Student: A tyrosine, set in a helix among leucines and lysines, stands out at this site on a bacterial acyl-CoA-binding protein.

The target sequence is: MSLIEEFTNAQERVKVLVERPDNLALLQLYSLFKQATAGDASTGKKPGMLDFVAKAKYEAWEAHQGKTKDQAMTEYIALVGELEGKNLK

The starting nanobody is: DVQLVESGGGSVQAGGSLRLSCAASGRTLSIGAYAWFRQAPGKEREFVVAINLLGDRTSYADSVKGRFTISVDNAKDTVYLQMNSLKPEDTAVYYCAAHDVLIDSDAIYDYWGLGTQVTVSS

How do they meet?

Tutor: That tyrosine is target Tyr30, and binder Leu102 in CDR3 rests against it and target Leu29. Nearby, binder Asp104 forms a salt bridge with target Lys34, while binder His99 and the CDR3 backbone hydrogen-bond to target Lys57. CDR1 lies along the target loop around Arg20, and CDR2 meets target Asn23, Leu27 and Val53. All the structures and outcomes we discuss come from computation, with nothing measured at the bench.

Student: Each design edits the incumbent, the best binder so far. What does Arg57→Leu + Asp104→Ser do?

Tutor: It scores below the start. Binder Arg57 in CDR2 only grazes target Phe52, whereas Asp104 pairs its charge with target Lys34, which serine cannot do. That loss is a plausible cause, but the edits come together, and the new complex is too uncertain to inspect.

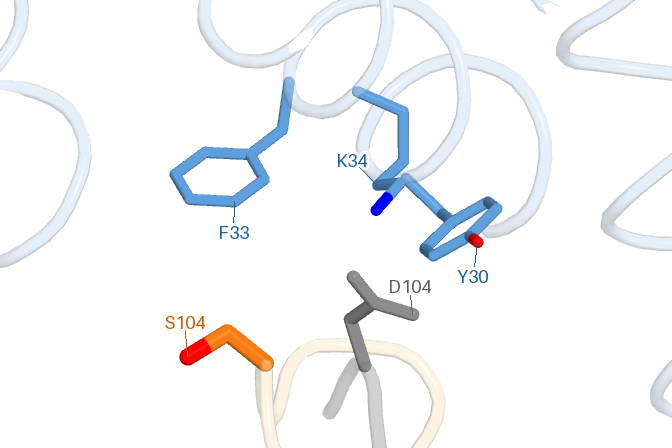
Asp104→Ser, with the old side chain in gray, the new in orange, and target Tyr30, Phe33 and Lys34 in blue. Dashes in these pictures mark polar contacts in a single prediction; some don't hold up in repeat predictions, and the text doesn't count them.

Student: And Asp104→Pro on its own?

Tutor: Predicted affinity decreases, again without a reliable binding position. Proline has no charge to offer target Lys34, and it restricts the backbone, so it may both break the salt bridge and distort CDR3.

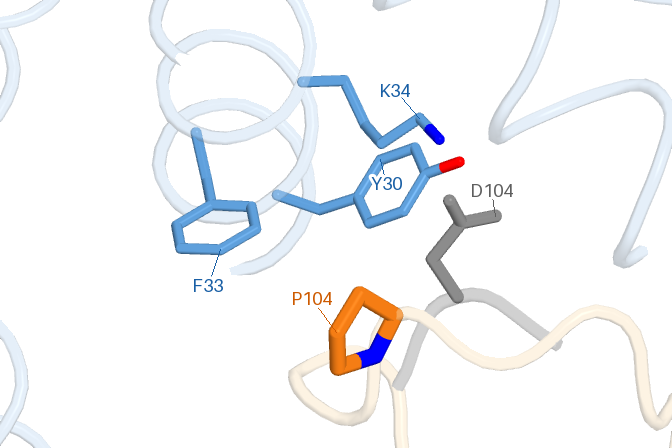
Asp104→Pro beside target Tyr30, Phe33 and Lys34.

Student: What about Ser30→Leu in CDR1?

Tutor: It scores about level with the start, which stays the incumbent. Serine brushes target Arg20 and Leu26; leucine also reaches Val14 and Pro21, but just as lightly. Elsewhere, binder Asp104 gains packing and a hydrogen bond with target Tyr30, while binder Val101 loses its packing against target Lys57. These shifts may cancel.

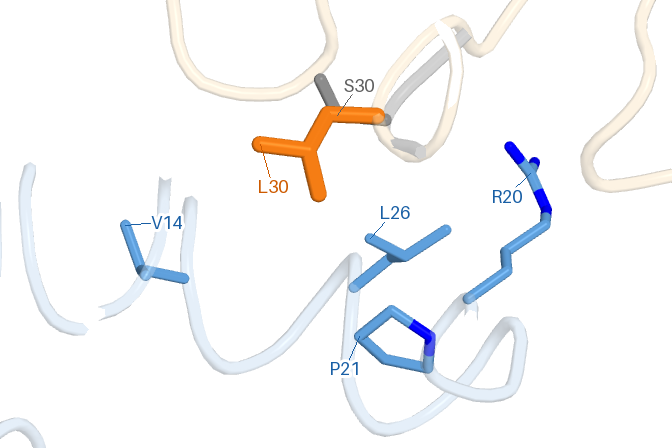
Ser30→Leu with target Val14, Arg20, Pro21 and Leu26.

Student: How does Leu54→Phe in CDR2 fare?

Tutor: Predicted affinity increases, making this the incumbent. Phenylalanine keeps leucine's packing against target Asn23 and Leu27 and extends to Phe52, though the backbone hydrogen bond to Asn23 goes. Binder Leu102 also picks up target Val14. The broader nonpolar contact probably outweighs the lost bond.

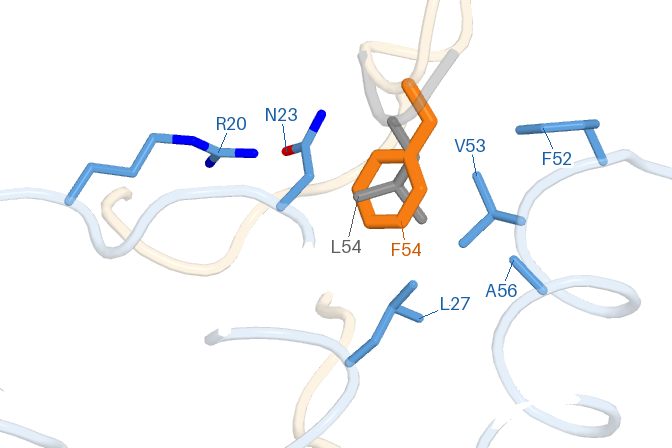
Leu54→Phe among target Asn23, Leu27, Phe52 and Val53.

Student: What happens with Ile108→Arg in CDR3?

Tutor: The design scores above the incumbent and replaces it. Both side chains only skim target Asp51, so the contacts don't explain the gain. Attraction between the positive arginine and that negative aspartate is possible, since charges act without close packing.

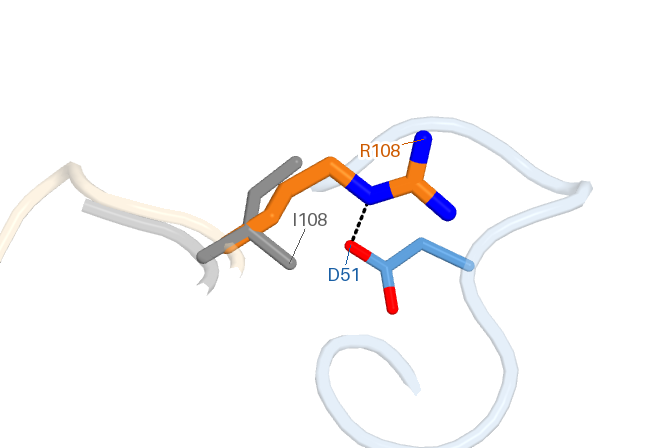
Ile108→Arg near target Asp51.

Student: And Leu29→Glu in CDR1?

Tutor: This one scores below the incumbent. Binder Leu29 lies against target Leu17, Glu19 and Arg20, whereas glutamate keeps only the packing and backbone hydrogen bond with Arg20. An acid might seem suited to that arginine, but it gives up nonpolar contact and may be repelled by target Glu19.

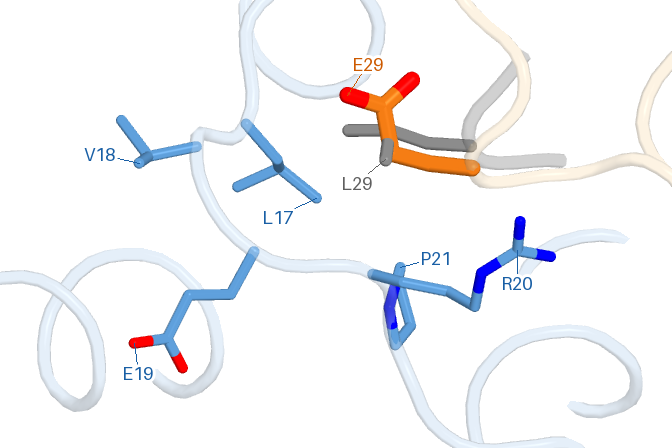
Leu29→Glu along the target stretch from Leu17 to Pro21.

Student: What does Asp104→Asn do?

Tutor: Predicted affinity decreases. Asparagine still sits against target Lys34 and also meets Phe33, but a neutral hydrogen bond replaces the salt bridge. Binder Ile103 loses its backbone bond to target Lys57 too. Since asparagine is nearly aspartate's shape, this suggests that the charge matters, consistent with the serine and proline designs.

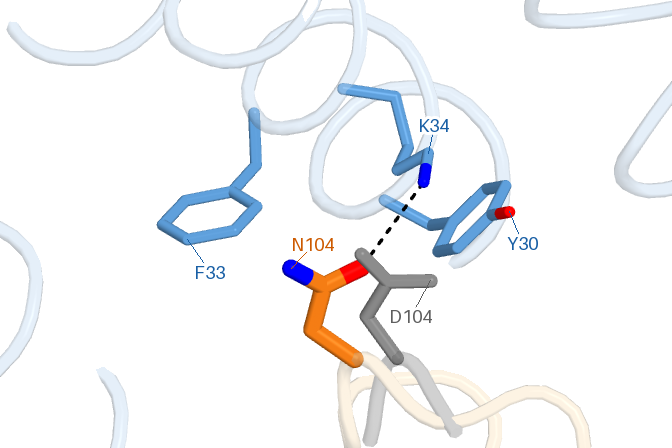
Asp104→Asn with target Tyr30, Phe33 and Lys34.

Student: How about Phe54→Leu + Ile103→Val?

Tutor: The pair scores above the incumbent, and both edits carry forward. Back as leucine, binder position 54 gives up target Phe52 and recovers its backbone hydrogen bond to target Asn23. In CDR3, isoleucine's backbone bond to target Lys57 gives way to a faint contact from the smaller valine. The earlier preference for phenylalanine makes valine a tempting explanation, but it is never tried alone, and the contacts show no clear cause.

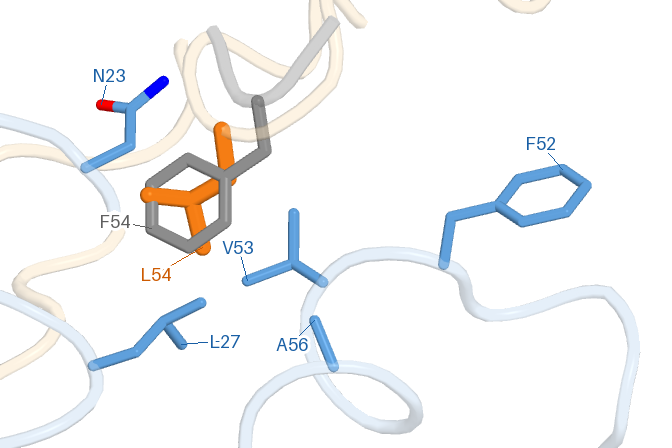
Phe54→Leu among target Asn23, Leu27, Phe52 and Val53.

Student: What comes of Leu102→Tyr?

Tutor: Predicted affinity decreases sharply. Leucine nestles against target Val14, Leu29 and Tyr30, a largely nonpolar patch on the helices, and with tyrosine the binder cannot be placed with confidence. A rigid ring tipped with a hydroxyl probably suits neither the shape nor the chemistry there.

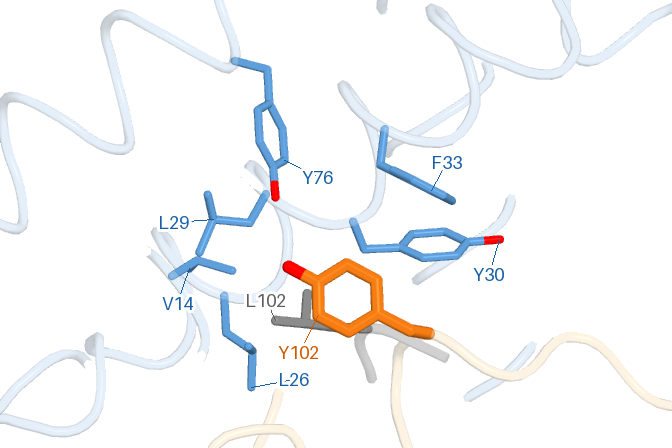
Leu102→Tyr with target Val14, Leu26, Leu29, Tyr30, Phe33 and Tyr76.

Student: And Arg57→Ile?

Tutor: Predicted affinity is essentially unchanged, so the binder keeps arginine. Isoleucine settles against target Phe52, which arginine only grazes. A nonpolar side chain on an aromatic ring is reasonable chemistry, but here the added contact brings no evident benefit.

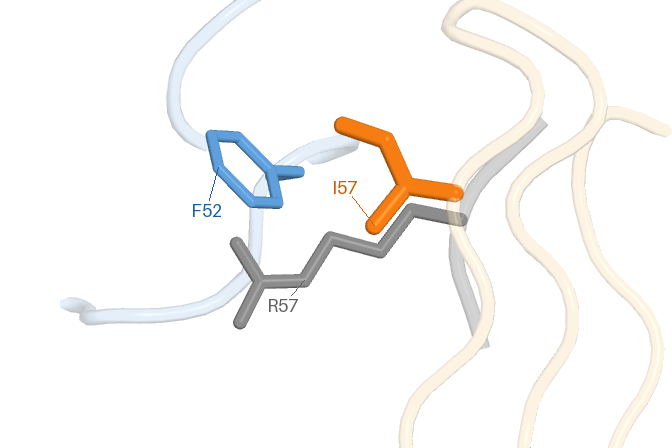
Arg57→Ile next to target Phe52.

Student: How does Leu102→Phe compare with the incumbent?

Tutor: It scores below it. The ring keeps target Val14, Leu29 and Tyr30 and adds Leu26. However, binder Val101 shifts from target Leu26 to Tyr30, which binder Asp104 now also contacts and hydrogen-bonds. The ring seems to rearrange the loop without improving the fit. Tyrosine's larger drop suggests that its hydroxyl carries a further cost.

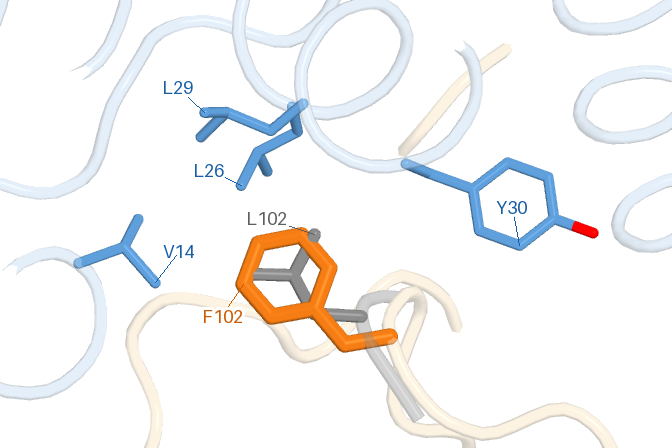
Leu102→Phe against target Val14, Leu26, Leu29 and Tyr30.

Student: What about Gly55→Ser in CDR2?

Tutor: Predicted affinity increases, and serine joins the incumbent. Neither residue has a lasting contact with the target, but over in CDR3, Arg108 gains a hydrogen bond to the backbone of target Leu50. Serine is less flexible than glycine and may steady the binder, though that is an inference.

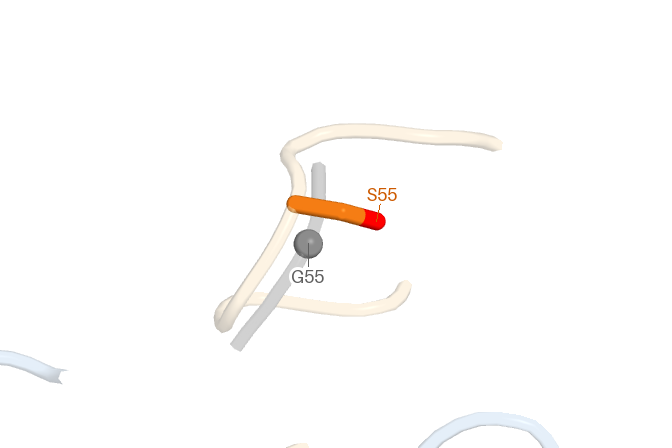
Gly55→Ser, with no target residue close enough to draw.

Student: What does Leu54→Asn + His99→Gln give?

Tutor: A design that scores far below the incumbent, with no dependable picture of the complex. In the incumbent, binder Leu54 covers target Asn23, Leu27 and Val53, while His99 in CDR3 leans on that same valine and hydrogen-bonds to target Lys57. Polar amides may serve this nonpolar surface poorly, but the blame can't be divided between them.

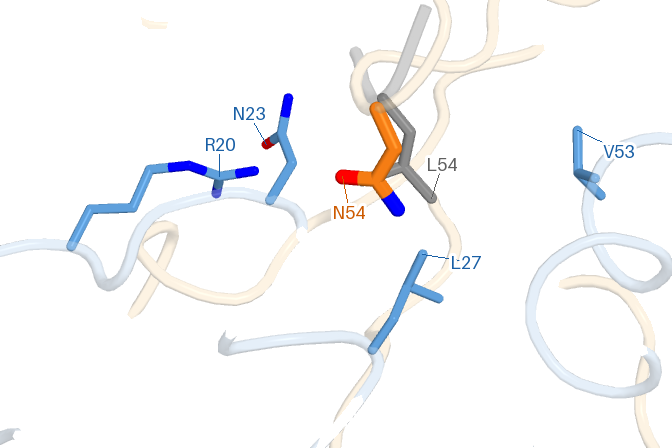
Leu54→Asn with target Arg20, Asn23, Leu27 and Val53.

Student: And Arg27→Gln + Thr28→Val in CDR1?

Tutor: Together they score about the same as the incumbent, and neither is kept. Glutamine lies against target Lys15 as arginine does, and valine, like threonine, hardly reaches target Arg20. Binder Leu29 gains packing with target Leu17, to no apparent effect. This edge of the interface seems tolerant.

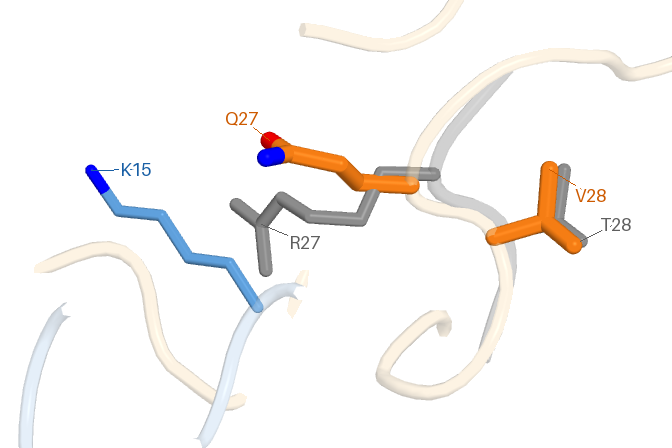
Arg27→Gln + Thr28→Val near target Lys15.

Student: What happens with Leu102→Met?

Tutor: Predicted affinity decreases. Methionine meets target Leu29 and Tyr30, just as leucine does in this incumbent, so the local contacts don't explain it, although binder Arg108 loses its bond to target Leu50. Taken with the aromatic edits, this suggests that the patch prefers leucine's compact, branched shape, and that being nonpolar is not enough.

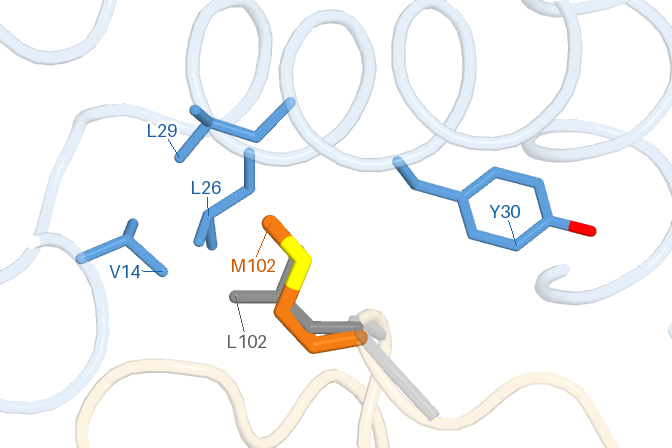
Leu102→Met beside target Val14, Leu26, Leu29 and Tyr30.

Student: How does Ala33→Leu in CDR1 do?

Tutor: It roughly ties with the incumbent, so alanine stays. Leucine turns a glancing contact with target Val53 into real packing. Meanwhile binder Asn52 loses that valine, binder Leu54 loses target Leu27, and binder Arg108 loses its bond to target Leu50. The added bulk appears to win its contact at the expense of others.

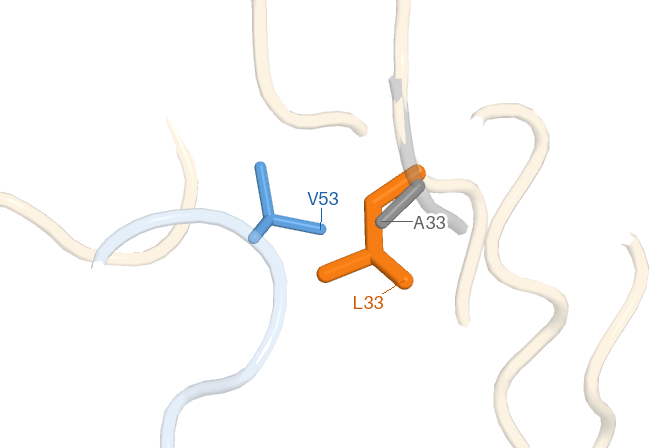
Ala33→Leu next to target Val53.

Student: And Leu29→Ser + Arg108→Pro?

Tutor: Predicted affinity decreases steeply. Serine preserves leucine's packing and backbone hydrogen bond with target Arg20. Proline makes no stable contact, giving up arginine's bond to target Leu50 and its packing against Asp51. The visible loss is at binder position 108, where proline might also bend CDR3, but neither edit is tested alone.

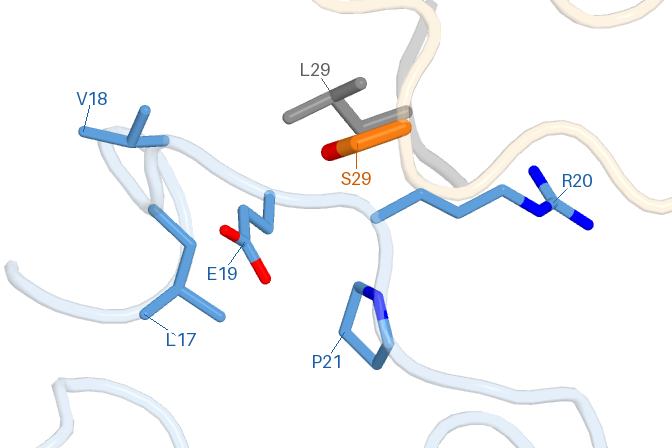
Leu29→Ser along the target stretch from Leu17 to Pro21.

Student: Which design is best overall?

Tutor: The one carrying Gly55→Ser + Ile103→Val + Ile108→Arg, with position 54 back at leucine. It scores far above the start, and its interface is predicted with confidence.

Its sequence is: DVQLVESGGGSVQAGGSLRLSCAASGRTLSIGAYAWFRQAPGKEREFVVAINLLSDRTSYADSVKGRFTISVDNAKDTVYLQMNSLKPEDTAVYYCAAHDVLVDSDARYDYWGLGTQVTVSS

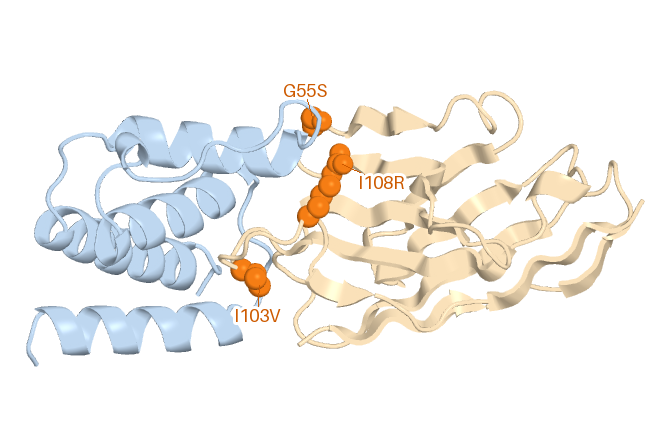
The whole final complex, with the target pale blue, the binder pale orange, and side chains that differ from the start as orange spheres.

Student: So what does this target want from a binder?

Tutor: The predictions favor a CDR3 with leucine at 102 against target Leu29 and Tyr30, negatively charged aspartate at 104 for target Lys34, and arginine at 108 reaching target Leu50 and Asp51. In the final model, binder His99 and the backbones of Val101 and Val103 hold target Lys57.

In CDR2, they favor a nonpolar residue at 54 over target Asn23 and Leu27, with leucine doing best when paired with Val103, and serine at 55. CDR1 holds target Arg20 through backbone hydrogen bonds, with leucine preferred to glutamate at binder position 29. Extra nonpolar bulk at binder positions 30 and 33, or isoleucine at 57, makes little difference.

They argue against rings or methionine at 102, against removing the charge at 104, and against the paired edits that put amides at 54 and 99, or serine at 29 with proline at 108.